# A helical minibinder against ribosome-recycling factor

The binder covered a mostly helical surface of ribosome-recycling factor from unclassified Pelagibacteraceae, where a hydrophobic patch lay among charged side chains. The effects described here, like the structures, came from computation, not experiment.

Target sequence: MFDINECDNEMKSTITAFSNDLKNIRTGRVSPEILKNIIIDSYGSKMPLPQLSNINNLDNMTLSINIWDGSLTKSIEKNILESNLGATPQTEGNTILLKFPELTAERRKELVKIINETSEKFKVSIRNIRRKYIDLVKDFEKDKILSIDESKKNQENIQKSTDNSISEIDTLAKHKENEILKV

Starting binder, a 93-residue miniprotein: SELARYVEEPRQFLKAQLMSLFDDVTRFERAAVTEEQKALAELFKGRFEQIRKLGAKILDLAAAGDRAGAEKNLALFKQMAEELRQLIEEAKQ

The two are predicted to dock like this:
């Protein structure tokens, strides 16, 4: 039987990419992961902030950064400011507090709109994958590489994979939307 | 019948080879980001179409009972398929 596993793999890869894009959309709780890409220049050596500190949540909107080497505190504070995270650091000793503003109702509606727009872009990608494999199957049928029965079966399988993938994108988008709208 | 087997065995081989090549070209195209890589992807797609049409020709010759023509074109098919695989592998480096 003609193997459509690669069609399924392409659609799964697309769904994974969509899921990863959704993770970049901030919910109502700030994560220490937002700081993972901040790089500190420590005497000519570039190190990620999590390697120089212990980062914890004080509450849903506040991160505490406990810096192991106090001599780096000013440098870390400067890099946080330059990262434009939307929070002003408040430093006390070796600890920097980052308080982030809560998402307004207007900002939440804006993020839901972005989710839906992104969702439609990924559905288009799924439909393009469907078109590519349907065209291949039809070319193979024309060339007699596939029988008429094999072609029909493969087209049905490609459509089933498409429908499942679009449904999965809708599920992921709805789940993320609910997370953002939940106070 | 013997003619049916003569056509069916090459058909299964051609199907497997063409699917493998299509997947290789598709993966390269999906990963292409530079203009050079995109131009290579278009070249590979063109080569795949040539190989697919050669596959169709092999089956037509086999169905017409032209065994020598089918075998000659099958040898060419294998050569072209291997050349395309090698080009794709080299382009990844």
């Amino acid at each position: 039987m003609f193997d459509i596993n690669e069609c399924d793999n392409e659609m799964k890869s697309t769904i994974t990419a969509f899921s990863n894009d959704l993770k970049n959309i901030r919910t109502g709780r700030v994560s220490p992961e937002i700081l993972k890409n901040i790089i500190i220049d420590s005497y000519g050596s570039k190190m990620p902030l999590p390697q120089l500190s212990n980062i914890n949540n004080l509450d849903n909107m506040t991160l505490s950064i406990n810096i192991w080497d106090g001599s780096l505190t000013k440098s870390i504070e400067k890099n946080i400011l330059e990262s434009n995270l939307g929070a002003t650091p408040q430093t006390e000793g070796n600890t920097i507090l980052l308080k982030f503003p809560e998402l307004t109702a207007e900002r939440r509606k804006e993020l839901v709109k972005i989710i839906n727009e992104t969702s439609e872009k990924f559905k288009v990608s799924i439909r393009n994958i469907r078109r590519k494999y349907i065209d291949l199957v039809k070319d193979f049928e024309k060339d007699k590489i596939l029988s008429i029965d094999e072609s029909k079966k493969n087209q049905e399988n490609i459509q089933k994979s498409t429908d499942n993938s679009i449904s999965e994108i809708d599920t992921l988008a709805k789940h993320k939307e609910n997370e953002i709208l939940k106070v | 019948s013997e003619l049916a087997r003569y056509v069916e065995e090459p058909r299964q081989f051609l199907k497997a080879q063409l699917m493998s090549l299509f997947d290789d070209v598709t993966r390269f195209e999906r990963a292409a980001v530079t203009e050079e890589q995109k131009a290579l992807a278009e070249l590979f797609k063109g080569r795949f179409e040539q190989i697919r049409k050669l596959g169709a020709k092999i089956l037509d010759l086999a169905a017409a009972g032209d065994r020598a023509g089918a075998e000659k074109n099958l040898a060419l098919f294998k050569q072209m398929a291997e050349e395309l695989r090698q080009l794709i592998e080299e382009a990844k480096q």

The target's patch ran from Y133, L136 and F140 on a helix to I145 and L146 in a loop, with F2 alongside. Around it lay the target's acidic E6, E10, D139, D143 and E150, and its basic K132. The binder met this surface with its first two helices. Every swap below was made in the binder, and each mutant was compared with the working design, the best sequence up to that point.

## The hydrophobic patch and its acidic borders

Applied to the starting design, L18→S with F22→V strongly disfavored predicted binding. Both positions lay on helix 1, where L18 had packed against the target's F140 and I145, and F22 against K132, Y133 and L136. The mutant could not be placed reliably on the target. Smaller side chains presumably left the patch poorly covered, though neither swap could be blamed alone.

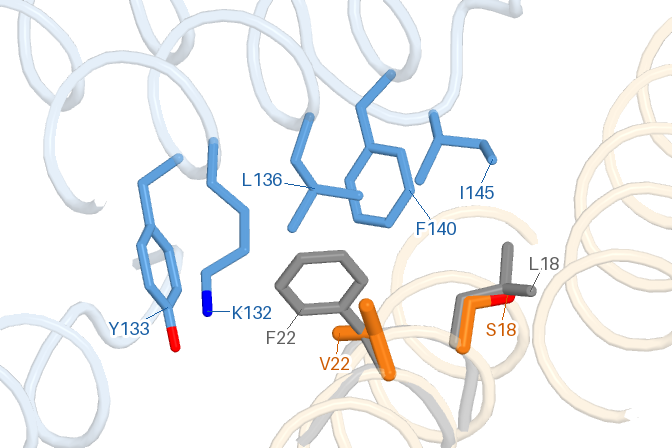
L18→S and F22→V laid onto the earlier design's pose, with old side chains gray, new ones orange, and target residues K132, Y133, L136, F140 and I145 blue. In every panel, a dashed line is a polar contact in that particular model; the text goes by what most predictions agree on, which may be fewer bonds.

My read on R52→V with L59→N, both in helix 2, was a probable large loss in affinity. R52 had lain against the target's D139, F140 and D143, forming a salt bridge to D143, while L59 had touched I145. No trustworthy complex emerged. The pair removed both a complementary charge and a nonpolar contact, and either could have mattered.

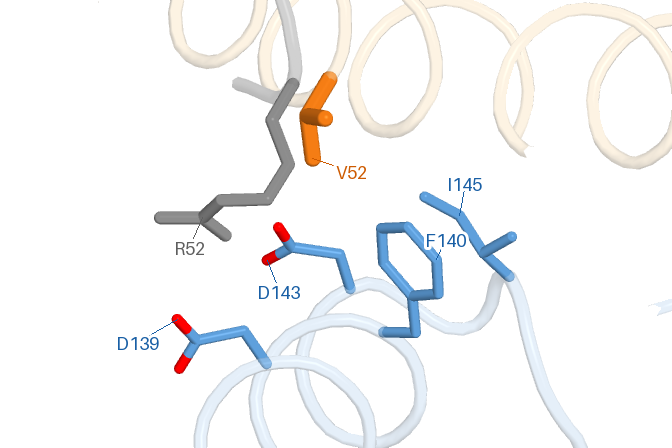
R52→V with target residues D139, F140, D143 and I145.

For R27→K in helix 1, predicted binding held. The arginine had formed a salt bridge with the target's E6. Lysine merely rested against E6, and the binder's D23 stopped packing on that glutamate. The bridge seemed dispensable, but with no gain the working design stayed as it was.

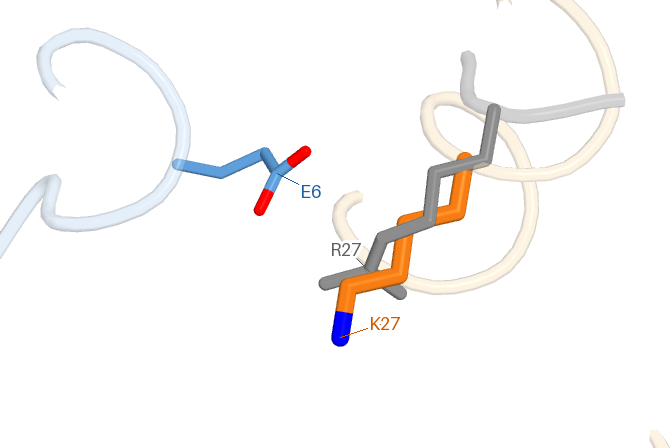
R27→K beside the target's E6.

The sequence containing R11→S and L18→Y was predicted to bind far more loosely. On helix 1, R11 had packed on the target's I145, hydrogen-bonded to its backbone and paired with E150. Serine was too short to be likely to do all this, and tyrosine brought a bulky ring to leucine's place by F140 and I145. The binder's position became uncertain, and the two effects could not be separated.

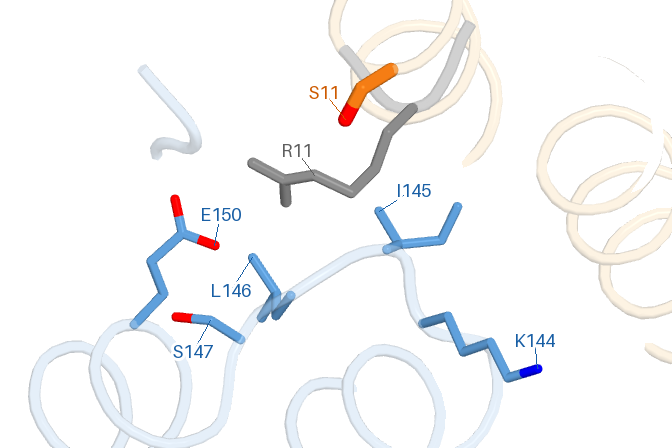
R11→S with target residues K144, I145, L146, S147 and E150.

On its own, L18→F strongly disfavored binding in the model. Leucine's fit against the target's F140 and I145 gave way to no dependable arrangement at all. Since phenylalanine is also hydrophobic, the likely lesson was that this site demanded a particular size and shape.

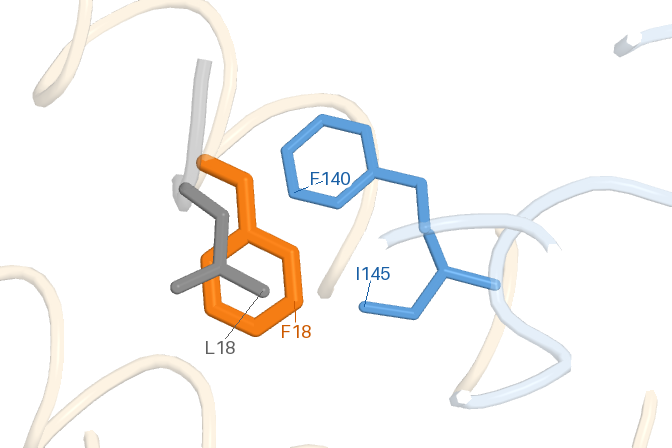
L18→F with target residues F140 and I145.

L18→D with T26→I probably meant a large drop in affinity. T26, farther along helix 1, had only grazed the target's E10 and K132, and the mutant yielded no credible docking. Putting a carboxylate against the target's nonpolar F140 and I145 would be costly, although the isoleucine's share remained unknown.

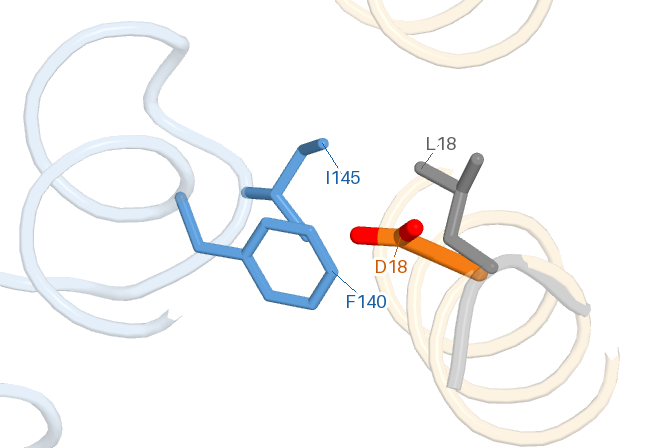
L18→D laid onto the earlier design's pose, with target residues F140 and I145.

With F22→Y, computed binding held steady. Tyrosine packed against the target's K132, Y133 and L136 just as phenylalanine had. The ring apparently did the work, and the added hydroxyl was tolerated without benefit, so the working design kept F22.

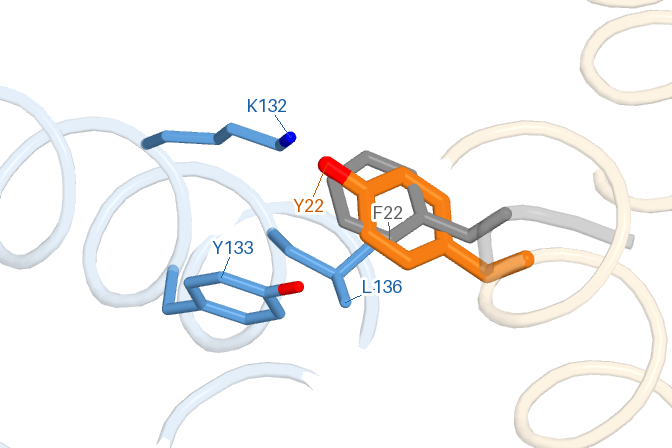
F22→Y with target residues K132, Y133 and L136.

The mutant carrying L18→F and F22→I was expected to bind much more loosely. The original side chains had spanned the target from K132 to I145, but their replacements gave no convincing complex. L18→F had been just as disruptive alone, so this said little about isoleucine at position 22, except that it offered no rescue.

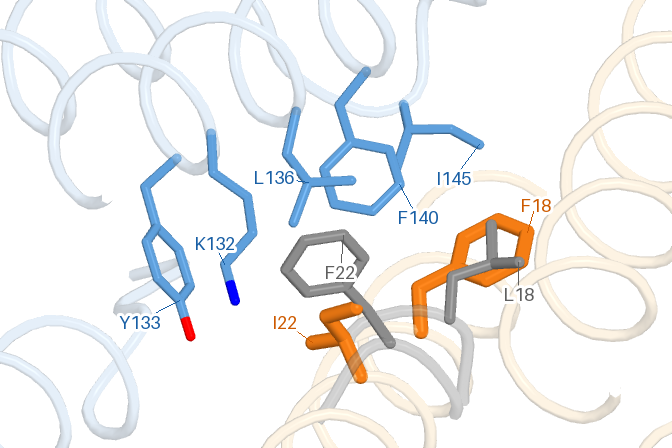
L18→F and F22→I with target residues K132, Y133, L136, F140 and I145.

Together, L18→I and T26→Y disfavored predicted binding, though a complex was still modelled. I18 kept the target's I145 but lost F140, while Y26 packed against K132 and L136. Elsewhere, the binder's K15 lost L146, F22 lost K132 and D23 no longer packed on E6, while R30 gained N9. Isoleucine's different branching may have fitted poorly, or the new ring may have shifted its neighbors.

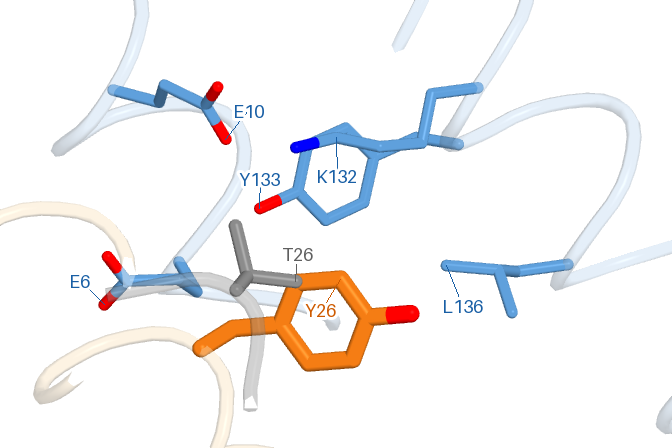
T26→Y with target residues E6, E10, K132, Y133 and L136.

## The flanks of helix 1

I read K15→I with R27→Q as probably making no real difference to affinity. K15 had packed on the target's F2, I145 and L146 and formed a salt bridge with E150. Isoleucine retained only F2 and I145, and Q27 made no lasting contact in place of the bridge to E6. The binder's R11 and L18 also stopped packing on I145. The contacts did not explain why these losses cost so little, and neither swap was kept.

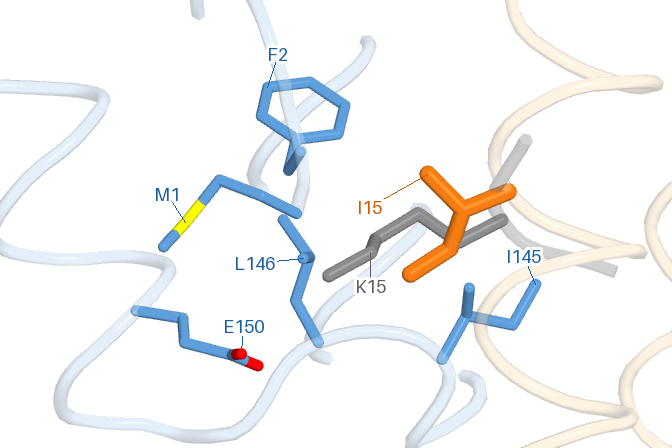
K15→I with target residues M1, F2, I145, L146 and E150.

With T26→S, predicted binding improved. Threonine had hardly reached the target's E10 and K132, whereas serine hydrogen-bonded to K132. Shedding the methyl group may have let the hydroxyl find a better orientation, evidently enough to outweigh a new approach between the binder's R30 and the like-charged K132. This mutant became the working design.

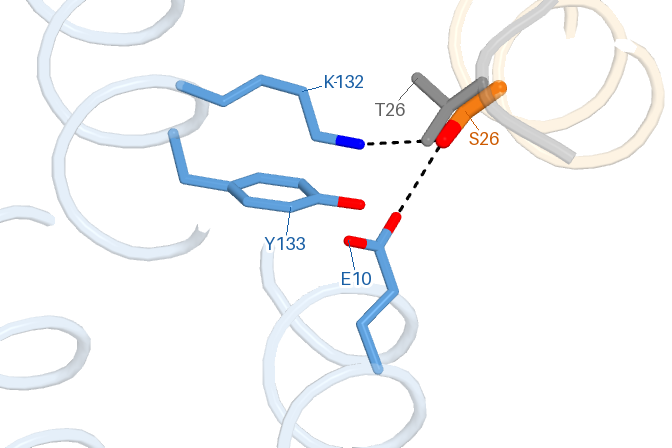
T26→S with target residues E10, K132 and Y133.

The sequence containing K15→G and L59→G bound more loosely by prediction than the new working design. K15 had packed on the target's I145 and paired with E150, but G15 only brushed F2 and I145. On helix 2, G59 gave up leucine's contact with I145. The swaps thus uncovered I145 from both helices, and glycine may also have made those helices less stable.

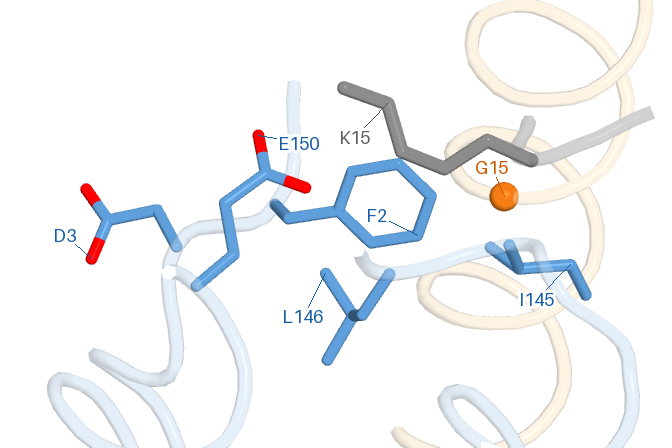
K15→G with target residues F2, D3, I145, L146 and E150.

Applied to the working design, D23→K with L40→K favored predicted binding. D23 had placed a negative charge against the target's E6, and K23 kept the packing without that repulsion, although it formed no salt bridge. Position 40, on helix 2, had no persistent contact with the target as either residue. Charge relief was the more obvious explanation, but neither swap was tested alone. Both joined S26 in the working design.

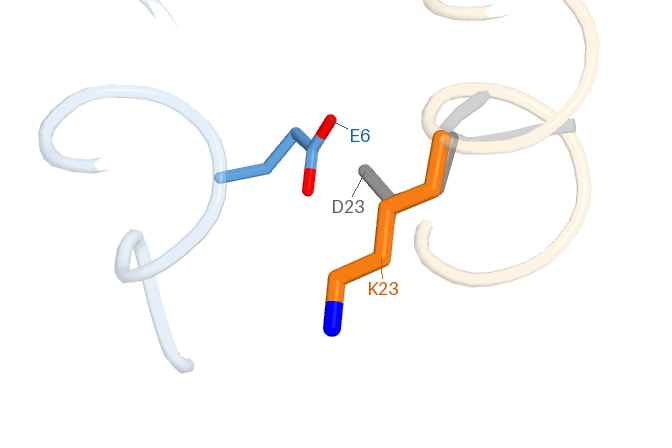
D23→K beside the target's E6.

For L14→P with K15→R, my read was a probable loss in affinity. Position 14 stayed clear of the target before and after. R15 kept lysine's contacts with I145 and E150 and added a hydrogen bond to the I145 backbone, but lost F2. Meanwhile, the binder's R11 lost its own bond to that backbone, L18 lost I145 and F48 lost F140. Proline may have distorted helix 1, or R15 may have displaced R11.

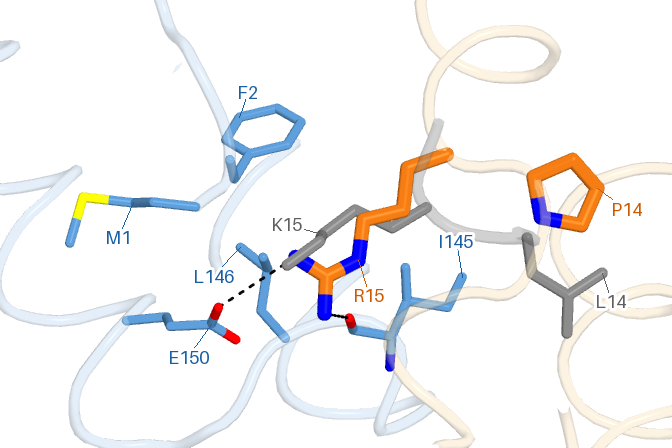
L14→P and K15→R with target residues M1, F2, I145, L146 and E150.

## Around F140 and the helix 1 periphery

With M19→I and A56→M, modelled binding worsened. M19 on helix 1 had reached the target's F2, L136 and F140, while isoleucine reached only F2. On helix 2, M56 packed against D143 as alanine had. The binder's K15 also lost F2, and F48 lost F140. Methionine's long, flexible chain plausibly suited position 19 better, though extra bulk at 56 could have contributed.

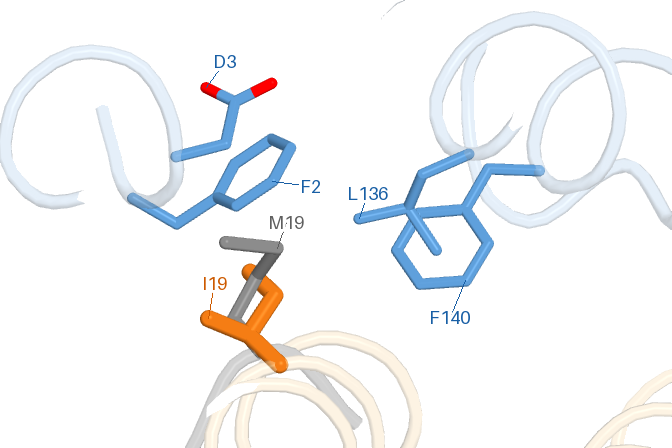
M19→I with target residues F2, D3, L136 and F140.

The sequence containing A16→S was predicted to bind with essentially unchanged tightness. Neither side chain at this helix 1 position engaged the target consistently, so the hydroxyl presumably had nothing to add. The working design kept alanine.

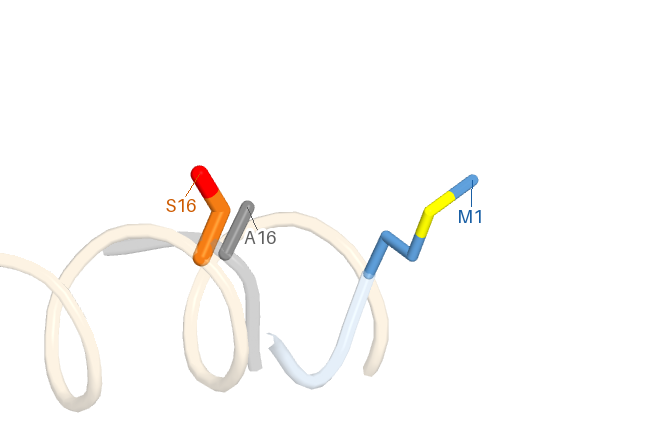
A16→S with the target's M1.

Applied to the working design, R27→H with R52→G disfavored computed binding. H27 replaced the salt bridge to the target's E6 with a hydrogen bond. R52 had packed on D139, F140 and D143 and formed salt bridges with both aspartates, whereas glycine scarcely met D143. The binder's E49 no longer sat near the like-charged D139, but any relief was insufficient. Since position 27 had tolerated other swaps, losing R52 was the likelier cause, though it was not isolated.

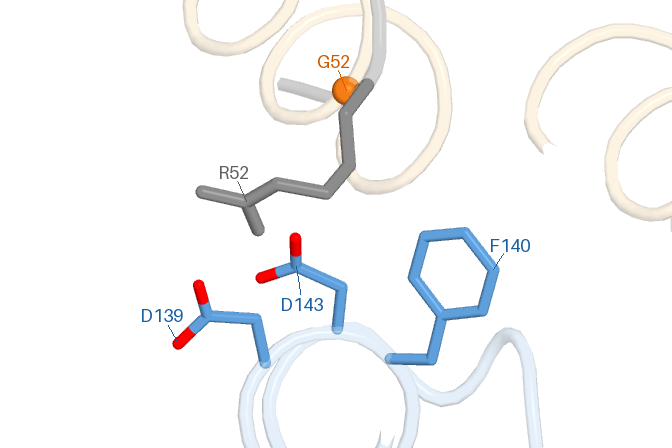
R52→G with target residues D139, F140 and D143.

## What the target asked of a binder

The best design overall carried D23→K, T26→S and L40→K, and was predicted to bind better than the start. In its confidently modelled interface, S26 hydrogen-bonded to both E10 and K132 of the target.

Final binder: SELARYVEEPRQFLKAQLMSLFKDVSRFERAAVTEEQKAKAELFKGRFEQIRKLGAKILDLAAAGDRAGAEKNLALFKQMAEELRQLIEEAKQ

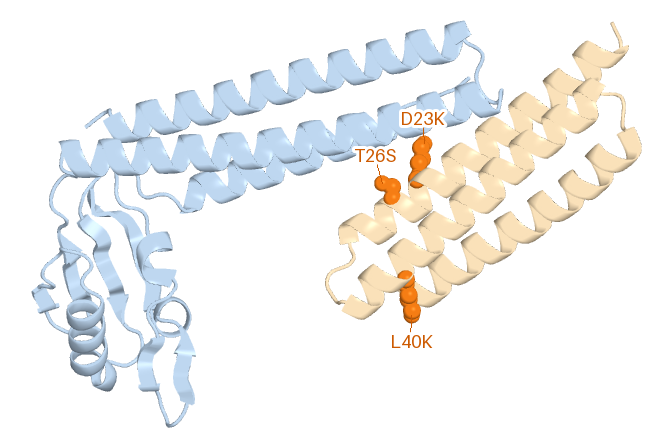
The whole final complex, with the target pale blue, the binder pale orange and the side chains that differ from the start as orange spheres.

The predictions favored a closely fitted nonpolar center. The binder's L18, against the target's F140 and I145, was the clearest case: every mutant that replaced it fared worse, including phenylalanine alone. Position 22 accepted either phenylalanine or tyrosine against K132, Y133 and L136. Paired swaps more tentatively supported a flexible methionine at 19 and leucine at 59. The binder's F48 also covered the patch but was never varied.

At the rim, the predictions favored a small hydroxyl at binder position 26, near the target's K132. With evidence only from paired swaps, they also favored lysine over aspartate at 23, facing E6, and arginines at 11 and 52, reaching E150 and the D139/D143 pair. Not every salt bridge was needed, since those from binder positions 15 and 27 were lost together at little predicted cost.

The changes to avoid, by these predictions, were reshaping L18 and, less certainly, shortening the side chains over the patch, placing acid against acid, or putting glycine or proline into the contacting helices.